User: My target is a DUF4440 domain-containing protein from Heteroderinae: MSQNKEESLGKEQKELRAVQHAMERLFKARDAKGLSELYTLDAIFAHPPIKSRADIEKLWQKFLATDTAELHVTFDEVYFSGDLGVENGSYKFTSGDGAVTQQGLFIQTFKRGSDGKWLIHHDFYTC

My starting design is a 63-residue minibinder: SLRDYPPSKSSPEAEVREYLDYIRGTVKDFFGLPDPELDAYLQRFEDKALARHRGNQAALAAQ

Here is the predicted structure of the unmutated complex.
């Protein structure tokens, strides 16, 4: 049924966006380990290239130690093919008083695991 | 901010292309073949990122 294909795209889009909303919640909760668990074991995070979940946790620990309190994400385009998802958009980090501390564009790739969960495999951003 | 890490040796343009090359390599590993729709998607993002960089440079020069 062609209707199932369109419903599947909407479901997968919602699933990828749920990962981003989880990232926003975990950042606000200051949960670096939880943030790292949104990534595959061999994920690549930009600036500088960081090539493991464990090192991505250390990156988030370091960033959470700054004056930045919240992450806000706005979505633009999504692409799906099987167990691959790609999402891009824009981001803002804000301090406790709401001032923007950093903002720019992002692009992330996602792999869907055997348990059906999407994990971030590439995470690239620019300012 | 995220810029507390050691600075990249590459220009902002080269950084964008480097990370898109990581994505292209991963897609090849998943599918074994190019996908023109994904290639077009990545090109649109690259164009936006490079246009943003040029806009930022123009704004700085106008100050």
């Amino acid at each position: 049924m062609s209707q199932n294909k369109e419903e599947s795209l909407g479901k997968e889009q919602k699933e990828l966006r749920a990962v981003q909303h989880a990232m926003e919640r975990l950042f606000k909760a200051r949960d670096a380990k939880g943030l790292s668990e949104l990534y595959t074991l061999d994920a690549i995070f930009a600036h500088p290239p960081i090539k493991s979940r464990a090192d991505i946790e250390k990156l988030w620990q370091k960033f959470l130690a700054t004056d930045t309190a919240e992450l806000h994400v706005t979505f633009d385009e999504v692409y799906f093919s099987g167990d691959l998802g790609v999402e891009n958009g824009s981001y803002k980090f804000t301090s406790g008083d709401g001032a923007v501390t950093q903002q720019g564009l992002f692009i992330q790739t996602f792999k869907r695991g055997s348990d059906g969960k999407w994990l971030i495999h590439h995470d690239f951003y620019t300012c | 901010s995220l810029r507390d890490y050691p600075p990249s040796k590459s220009s902002p343009e080269a950084e964008v292309r480097e990370y898109l090359d990581y994505i292209r390599g991963t897609v090849k590993d998943f599918f074994g073949l190019p996908d023109p729709e994904l290639d077009a998607y990545l090109q649109r993002f690259e164009d936006k990122a490079l246009a943003r960089h040029r806009g930022n440079q123009a704004a700085l020069a106008a100050q």

How does it sit on the target?

Model: All structures and binding outcomes here are computed predictions, not measurements. Two binder helices lie across the target's strands. On the first, Tyr19, Ile23, Val27, Phe30 and Phe31 cover a largely hydrophobic surface that includes target Leu84, Ile107 and Phe124. On the second, Tyr41 lies against target Tyr79 and Val86, Phe45 touches target Leu105, Phe106 and Ile107, and Arg44 and Lys48 form salt bridges with target Glu77 and Asp76, respectively.

User: Would Y5F, in the binder's opening loop, be worth keeping?

Model: Not especially; predicted binding barely changes. Tyr5 touches target Leu59 and Lys62 and hydrogen-bonds to the Leu59 backbone. Phe5, lacking the hydroxyl, rests on target Tyr125 instead, apparently an even trade.

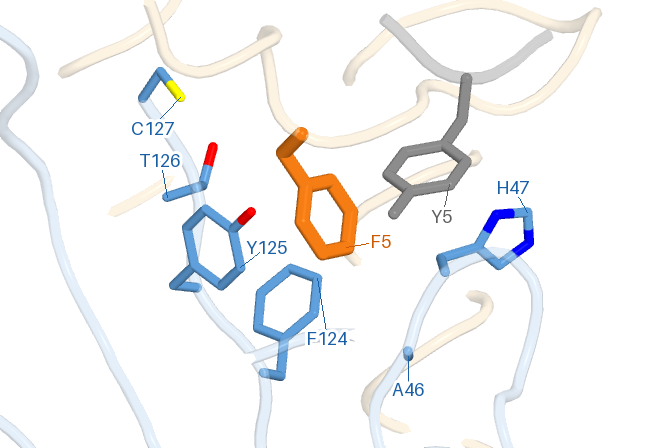
Y5F near target Phe124 and Tyr125, with the old binder laid onto the new pose, the old side chain gray, the new one orange and target residues blue. Only one of the repeated predictions is pictured each time, with dashes for its possible hydrogen bonds; the description keeps to bonds found in a majority of the models.

User: Were the binder to carry Y5K, how would it fare?

Model: Likely on par with the reference, the best design so far, which is still the starting one. Lys5 gives up the tyrosine's contacts and touches target Pro48, so a ring here seems dispensable.

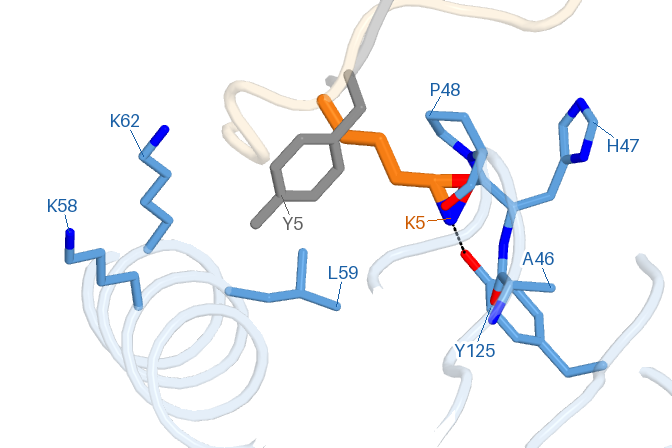
Y5K with target Pro48, Leu59 and Lys62.

User: Would E18A make it bind any differently?

Model: No, essentially no differently in the prediction. Glu18, on the first helix, has no steady target contact. Ala18 sets its methyl against target His47, and binder Pro6 meets target Pro48, but these additions seem too small to matter.

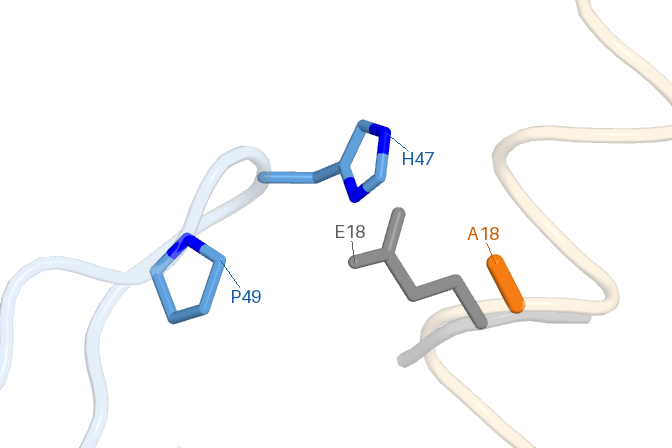
E18A with target His47 and Pro49.

User: If S1Y and V27Y were adopted together, would they be worth keeping?

Model: Not especially; computed binding hardly moves. Val27 touches target Leu84, while the larger Tyr27 also reaches target Tyr79 and Val86 and hydrogen-bonds to the Gly85 backbone. At the binder's tip, Tyr1 only grazes target Gln102. The contacts don't explain why the extra reach brings no gain.

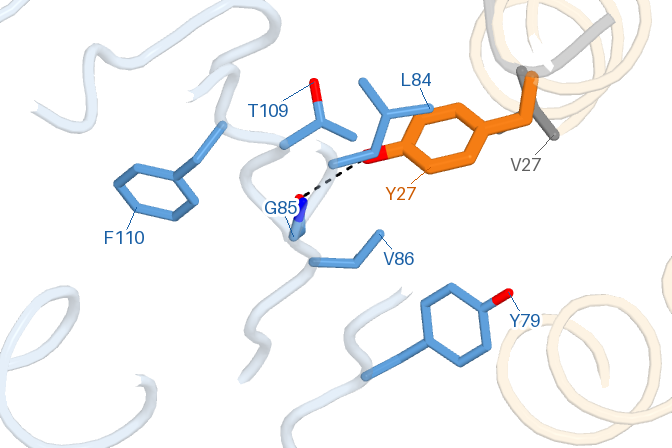
V27Y with target Tyr79, Leu84, Gly85 and Val86.

User: How would an F45W mutant fare against the reference?

Model: It is predicted to bind better, and becomes the new reference. Trp45 retains the phenylalanine's contacts with target Asn88, Leu105, Phe106 and Ile107, exchanges Phe124 for Thr126, and adds a hydrogen bond to the Phe106 backbone. An indole offers a broad face and an NH donor that phenylalanine lacks, which plausibly suits this strand. Elsewhere, the binder's opening loop gains contacts, while its Tyr19 loses a hydrogen bond to target His47.

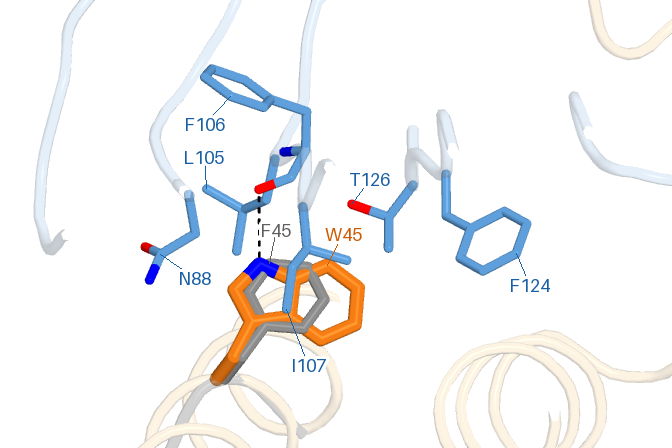
F45W with target Asn88, Phe106, Ile107 and Thr126.

User: Would D4N with W45F change binding from this reference?

Model: Yes, the mutant is predicted to bind more weakly. Neither Asp4 nor Asn4 steadily contacts the target, whereas Phe45 loses target Thr126 and the bond to the Phe106 backbone. The reversal is the likelier cause, since it undoes the earlier gain.

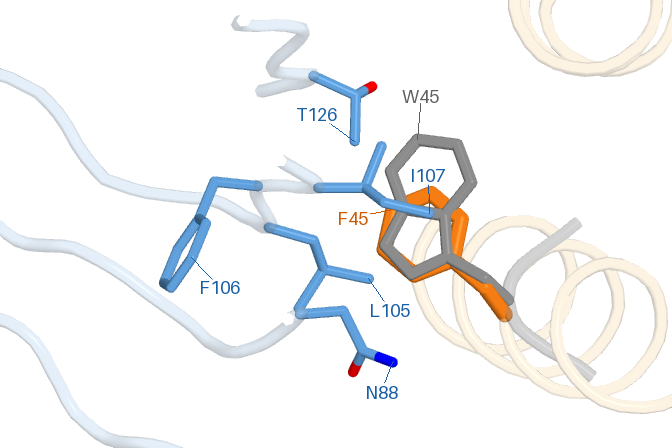
W45F with target Leu105, Phe106 and Thr126.

User: Would E37R with W45F be worth adopting?

Model: No, predicted binding declines. On the second helix, Arg37 leans on target Tyr79 as Glu37 does, despite the opposite charge. Phe45 again forfeits the backbone hydrogen bond, and the arginine evidently does not compensate.

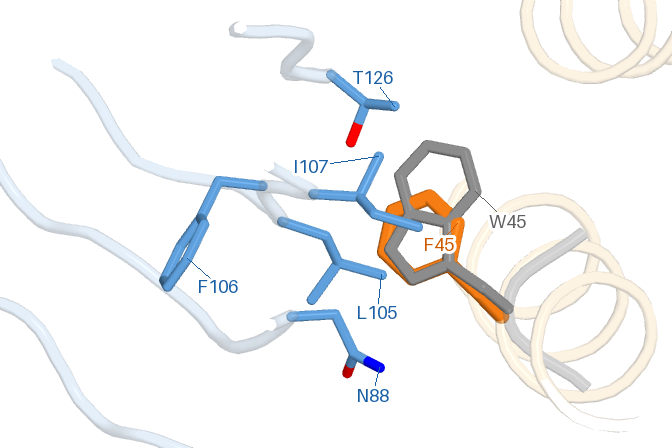
W45F with target Asn88, Phe106 and Ile107.

User: Were the binder to carry R3E and P7V, how would it compare?

Model: Likely level with the reference. Arg3 touches target Cys127 and bonds through its backbone to target Tyr125, while Glu3 merely brushes target Lys62. Val7 loses the proline's faint contact with target Pro48. These loop contacts appear to contribute little.

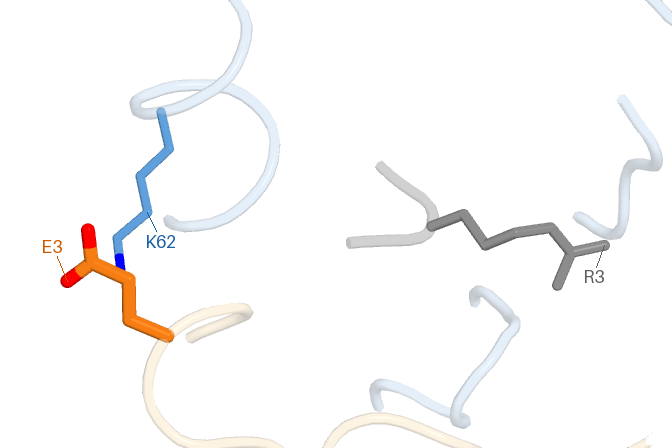
R3E near target Lys62, with the old binder laid onto the new pose.

User: Would I23L and F31L leave it binding any differently?

Model: No, modelled binding is much the same, although the pose shifts. Leu23 keeps target Thr109 and His122 but loses Ile107 and Phe124, and Leu31 touches target Leu84 as Phe31 does. Both side chains remain hydrophobic, which may let the first helix resettle without penalty.

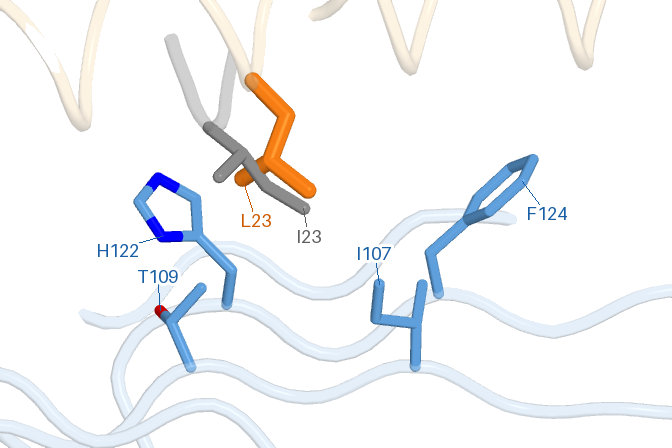
I23L with target Ile107, Thr109, His122 and Phe124.

User: Is L33K a mutation to keep?

Model: Not especially; expected binding barely changes. Position 33 lies in the loop between the binder's helices, where neither leucine nor lysine holds a target contact, so the new charge probably faces solvent.

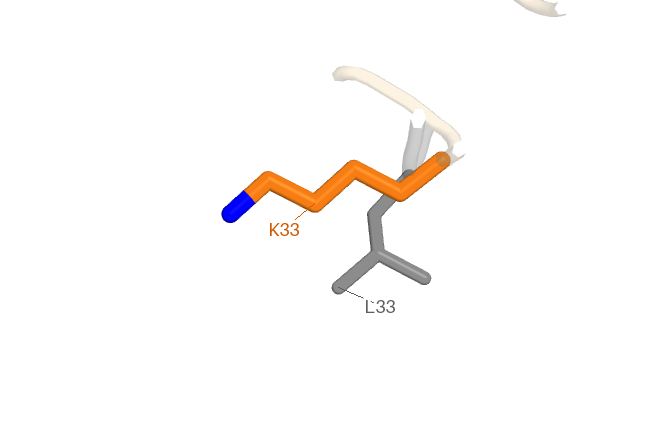
L33K, with no target residue close enough to be drawn.

User: How would the binder fare with P6S?

Model: Likely on par with the reference. Pro6 rests against target Pro48, which the polar Ser6 only skims. That ring-to-ring contact seems to bear little load.

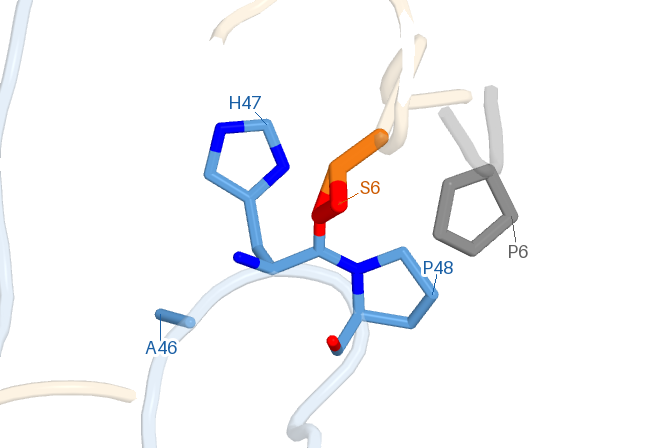
P6S with target Ala46, His47 and Pro48.

User: Would E15D make a difference?

Model: Essentially none is predicted. Asp15, on the first helix, keeps the charge on a shorter side chain and still touches target His47. Some contacts from binder Leu2 and Arg3 disappear without evident cost.

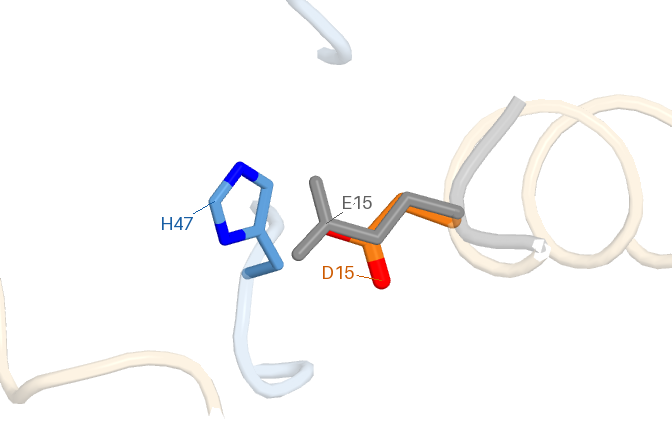
E15D with target His47.

User: If P6M and W45F were adopted, would they be worth keeping?

Model: No, computed binding falls. Met6 lies on target Tyr125 in place of Pro48, and Phe45 lacks the tryptophan's hold on target Thr126 and the Phe106 backbone. Binder Arg52 also loses its hydrogen bond to target Cys127. Losing the indole is the probable cause, though P6M is not tested alone.

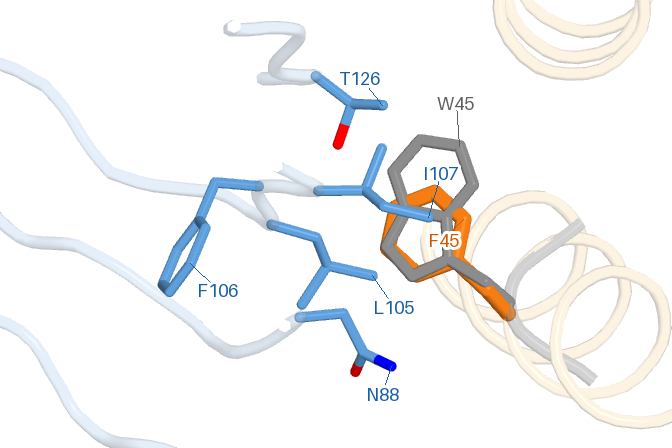
W45F with target Phe106, Ile107 and Thr126.

User: Were the binder to carry Y5W and S11A, how would it fare?

Model: Far better than the reference, by prediction, and both mutations are carried forward. Local contacts don't explain it: Tyr5 by now only grazes target Leu59, Trp5 only grazes target His47, and neither Ser11 nor Ala11 has a steady target contact.

The pose shifts, however. Binder Pro6 gains target Tyr125, binder Thr26 gains target Phe124, and binder Val27 gains target Thr109, while binder Leu2 leaves target Leu59, Phe63 and Phe93. The altered loop may let the first helix sit better on the strands, but neither mutation can be credited alone.

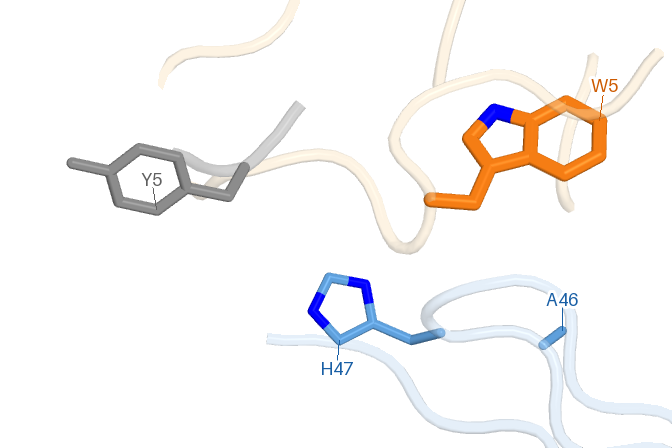
Y5W near target Ala46 and His47, with the old binder laid onto the new pose.

User: Would an L2M mutant bind any differently from this new reference?

Model: No, predicted binding is essentially unchanged. Leu2 has no steady partner in this pose. The flexible Met2 reaches target Pro48, a contact that seems too peripheral to help.

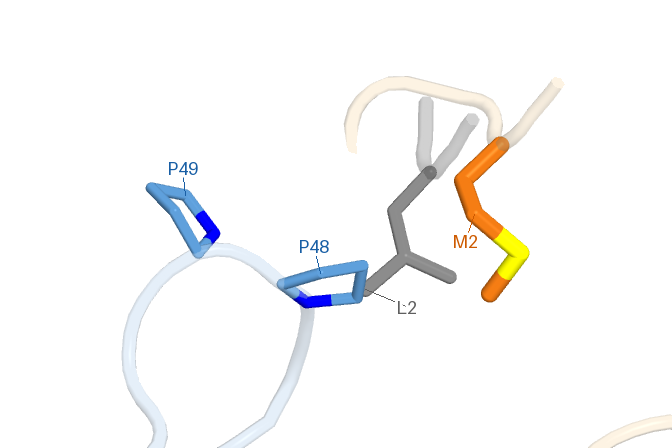
L2M with target Pro48 and Pro49.

User: Would R52G be worth adopting?

Model: Not especially; modelled binding barely moves. Arg52, on the second helix, touches target Gln103, Gly104 and Cys127 and hydrogen-bonds to the backbones of Gln103 and Cys127. Glycine loses all of this. Perhaps those bonds only just repay the cost of ordering and desolvating a long, charged side chain.

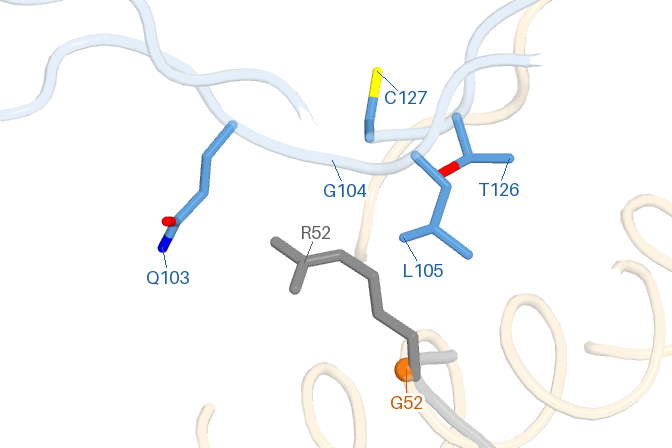
R52G with target Gln103, Gly104 and Cys127.

User: How would F30M compare?

Model: Likely even with the reference. Phe30 spans target Leu84, Thr109, Lys111, His121 and His122, of which Met30 retains Leu84 and Thr109. Hydrophobic cover of that smaller patch may be enough.

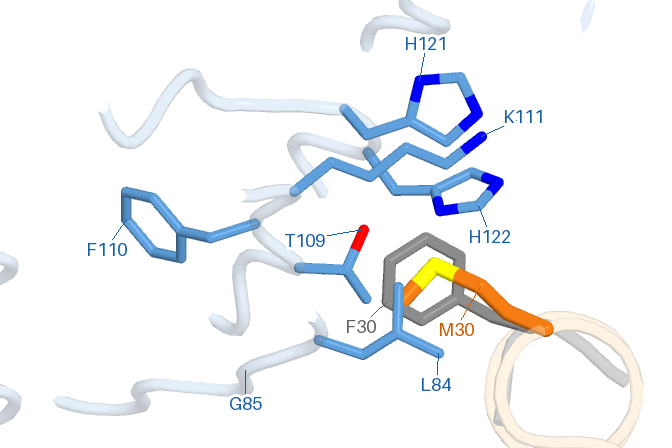
F30M with target Leu84, Thr109, Lys111 and His122.

User: Would W45F with R52I alter binding?

Model: No, not appreciably in the prediction. Phe45 again loses target Thr126 and the Phe106 hydrogen bond, and Ile52 drops the arginine's backbone bonds, but both now touch target Leu105. That hydrophobic packing might offset the loss, or this pose may depend less on tryptophan. The reference keeps Trp45 and Arg52.

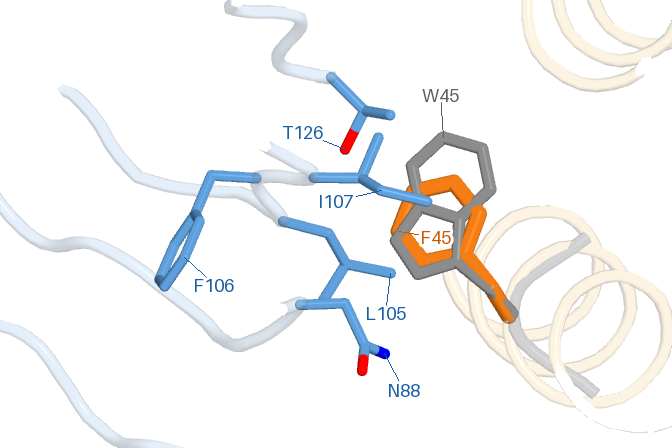
W45F with target Leu105, Phe106 and Ile107.

User: If R44Y and A49Y were adopted, would they be worth keeping?

Model: Not especially; computed binding stays about the same. Tyr44 trades the salt bridge with target Glu77 for a hydrogen bond to Asp76 and packing on both. Tyr49 rests on target Thr126, which Ala49 scarcely reaches. Binder Trp45 and Lys48 lose contacts with target Asn88, so gains and losses may cancel.

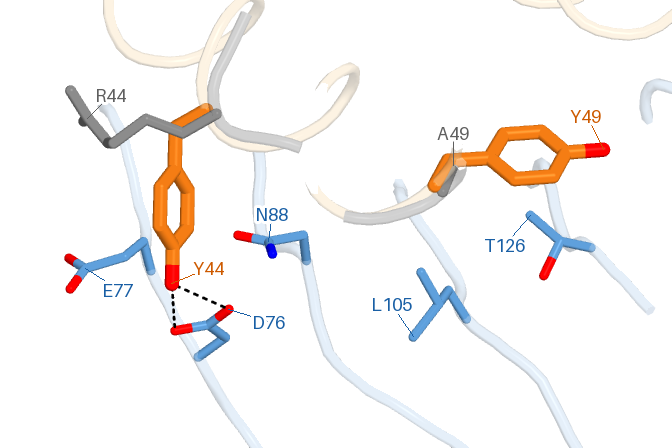
R44Y and A49Y with target Asp76, Glu77 and Thr126.

User: Which design is best overall?

Model: The one carrying F45W, Y5W and S11A, which has a confidently modelled interface and is predicted to bind far better than the start: SLRDWPPSKSAPEAEVREYLDYIRGTVKDFFGLPDPELDAYLQRWEDKALARHRGNQAALAAQ

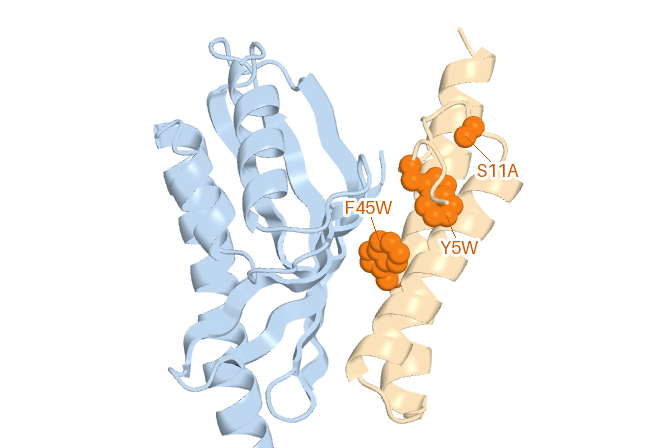
The whole final complex, with the target pale blue, the binder pale orange and side chains that differ from the start as orange spheres.

User: What does this target want from a binder?

Model: The predictions favor aromatic and hydrophobic side chains laid across its strands. The clearest preference is tryptophan at binder position 45, packing against target Ile107 and Thr126 and hydrogen-bonding to the Phe106 backbone. They also favor Trp5 and Ala11 as a pair, possibly for their effect on the pose.

On the first helix, positions 23, 27, 30 and 31 cover the surface around target Leu84, Thr109 and Phe124, and tolerate the hydrophobic or aromatic replacements tried. Binder Tyr19 and Tyr22 meet target Tyr125 and Phe124, binder Asp35, Leu38 and Tyr41 gather around target Tyr79, and binder Lys48 pairs with target Asp76. None of those binder residues is varied, so their importance is inferred from contacts alone.

The change to avoid is a return to phenylalanine at 45, which accompanies weaker predicted binding except alongside R52I in the later pose. Extra contacts are also an unreliable guide: mutants with tyrosine at 27 or 49 reach further at those sites with no predicted gain.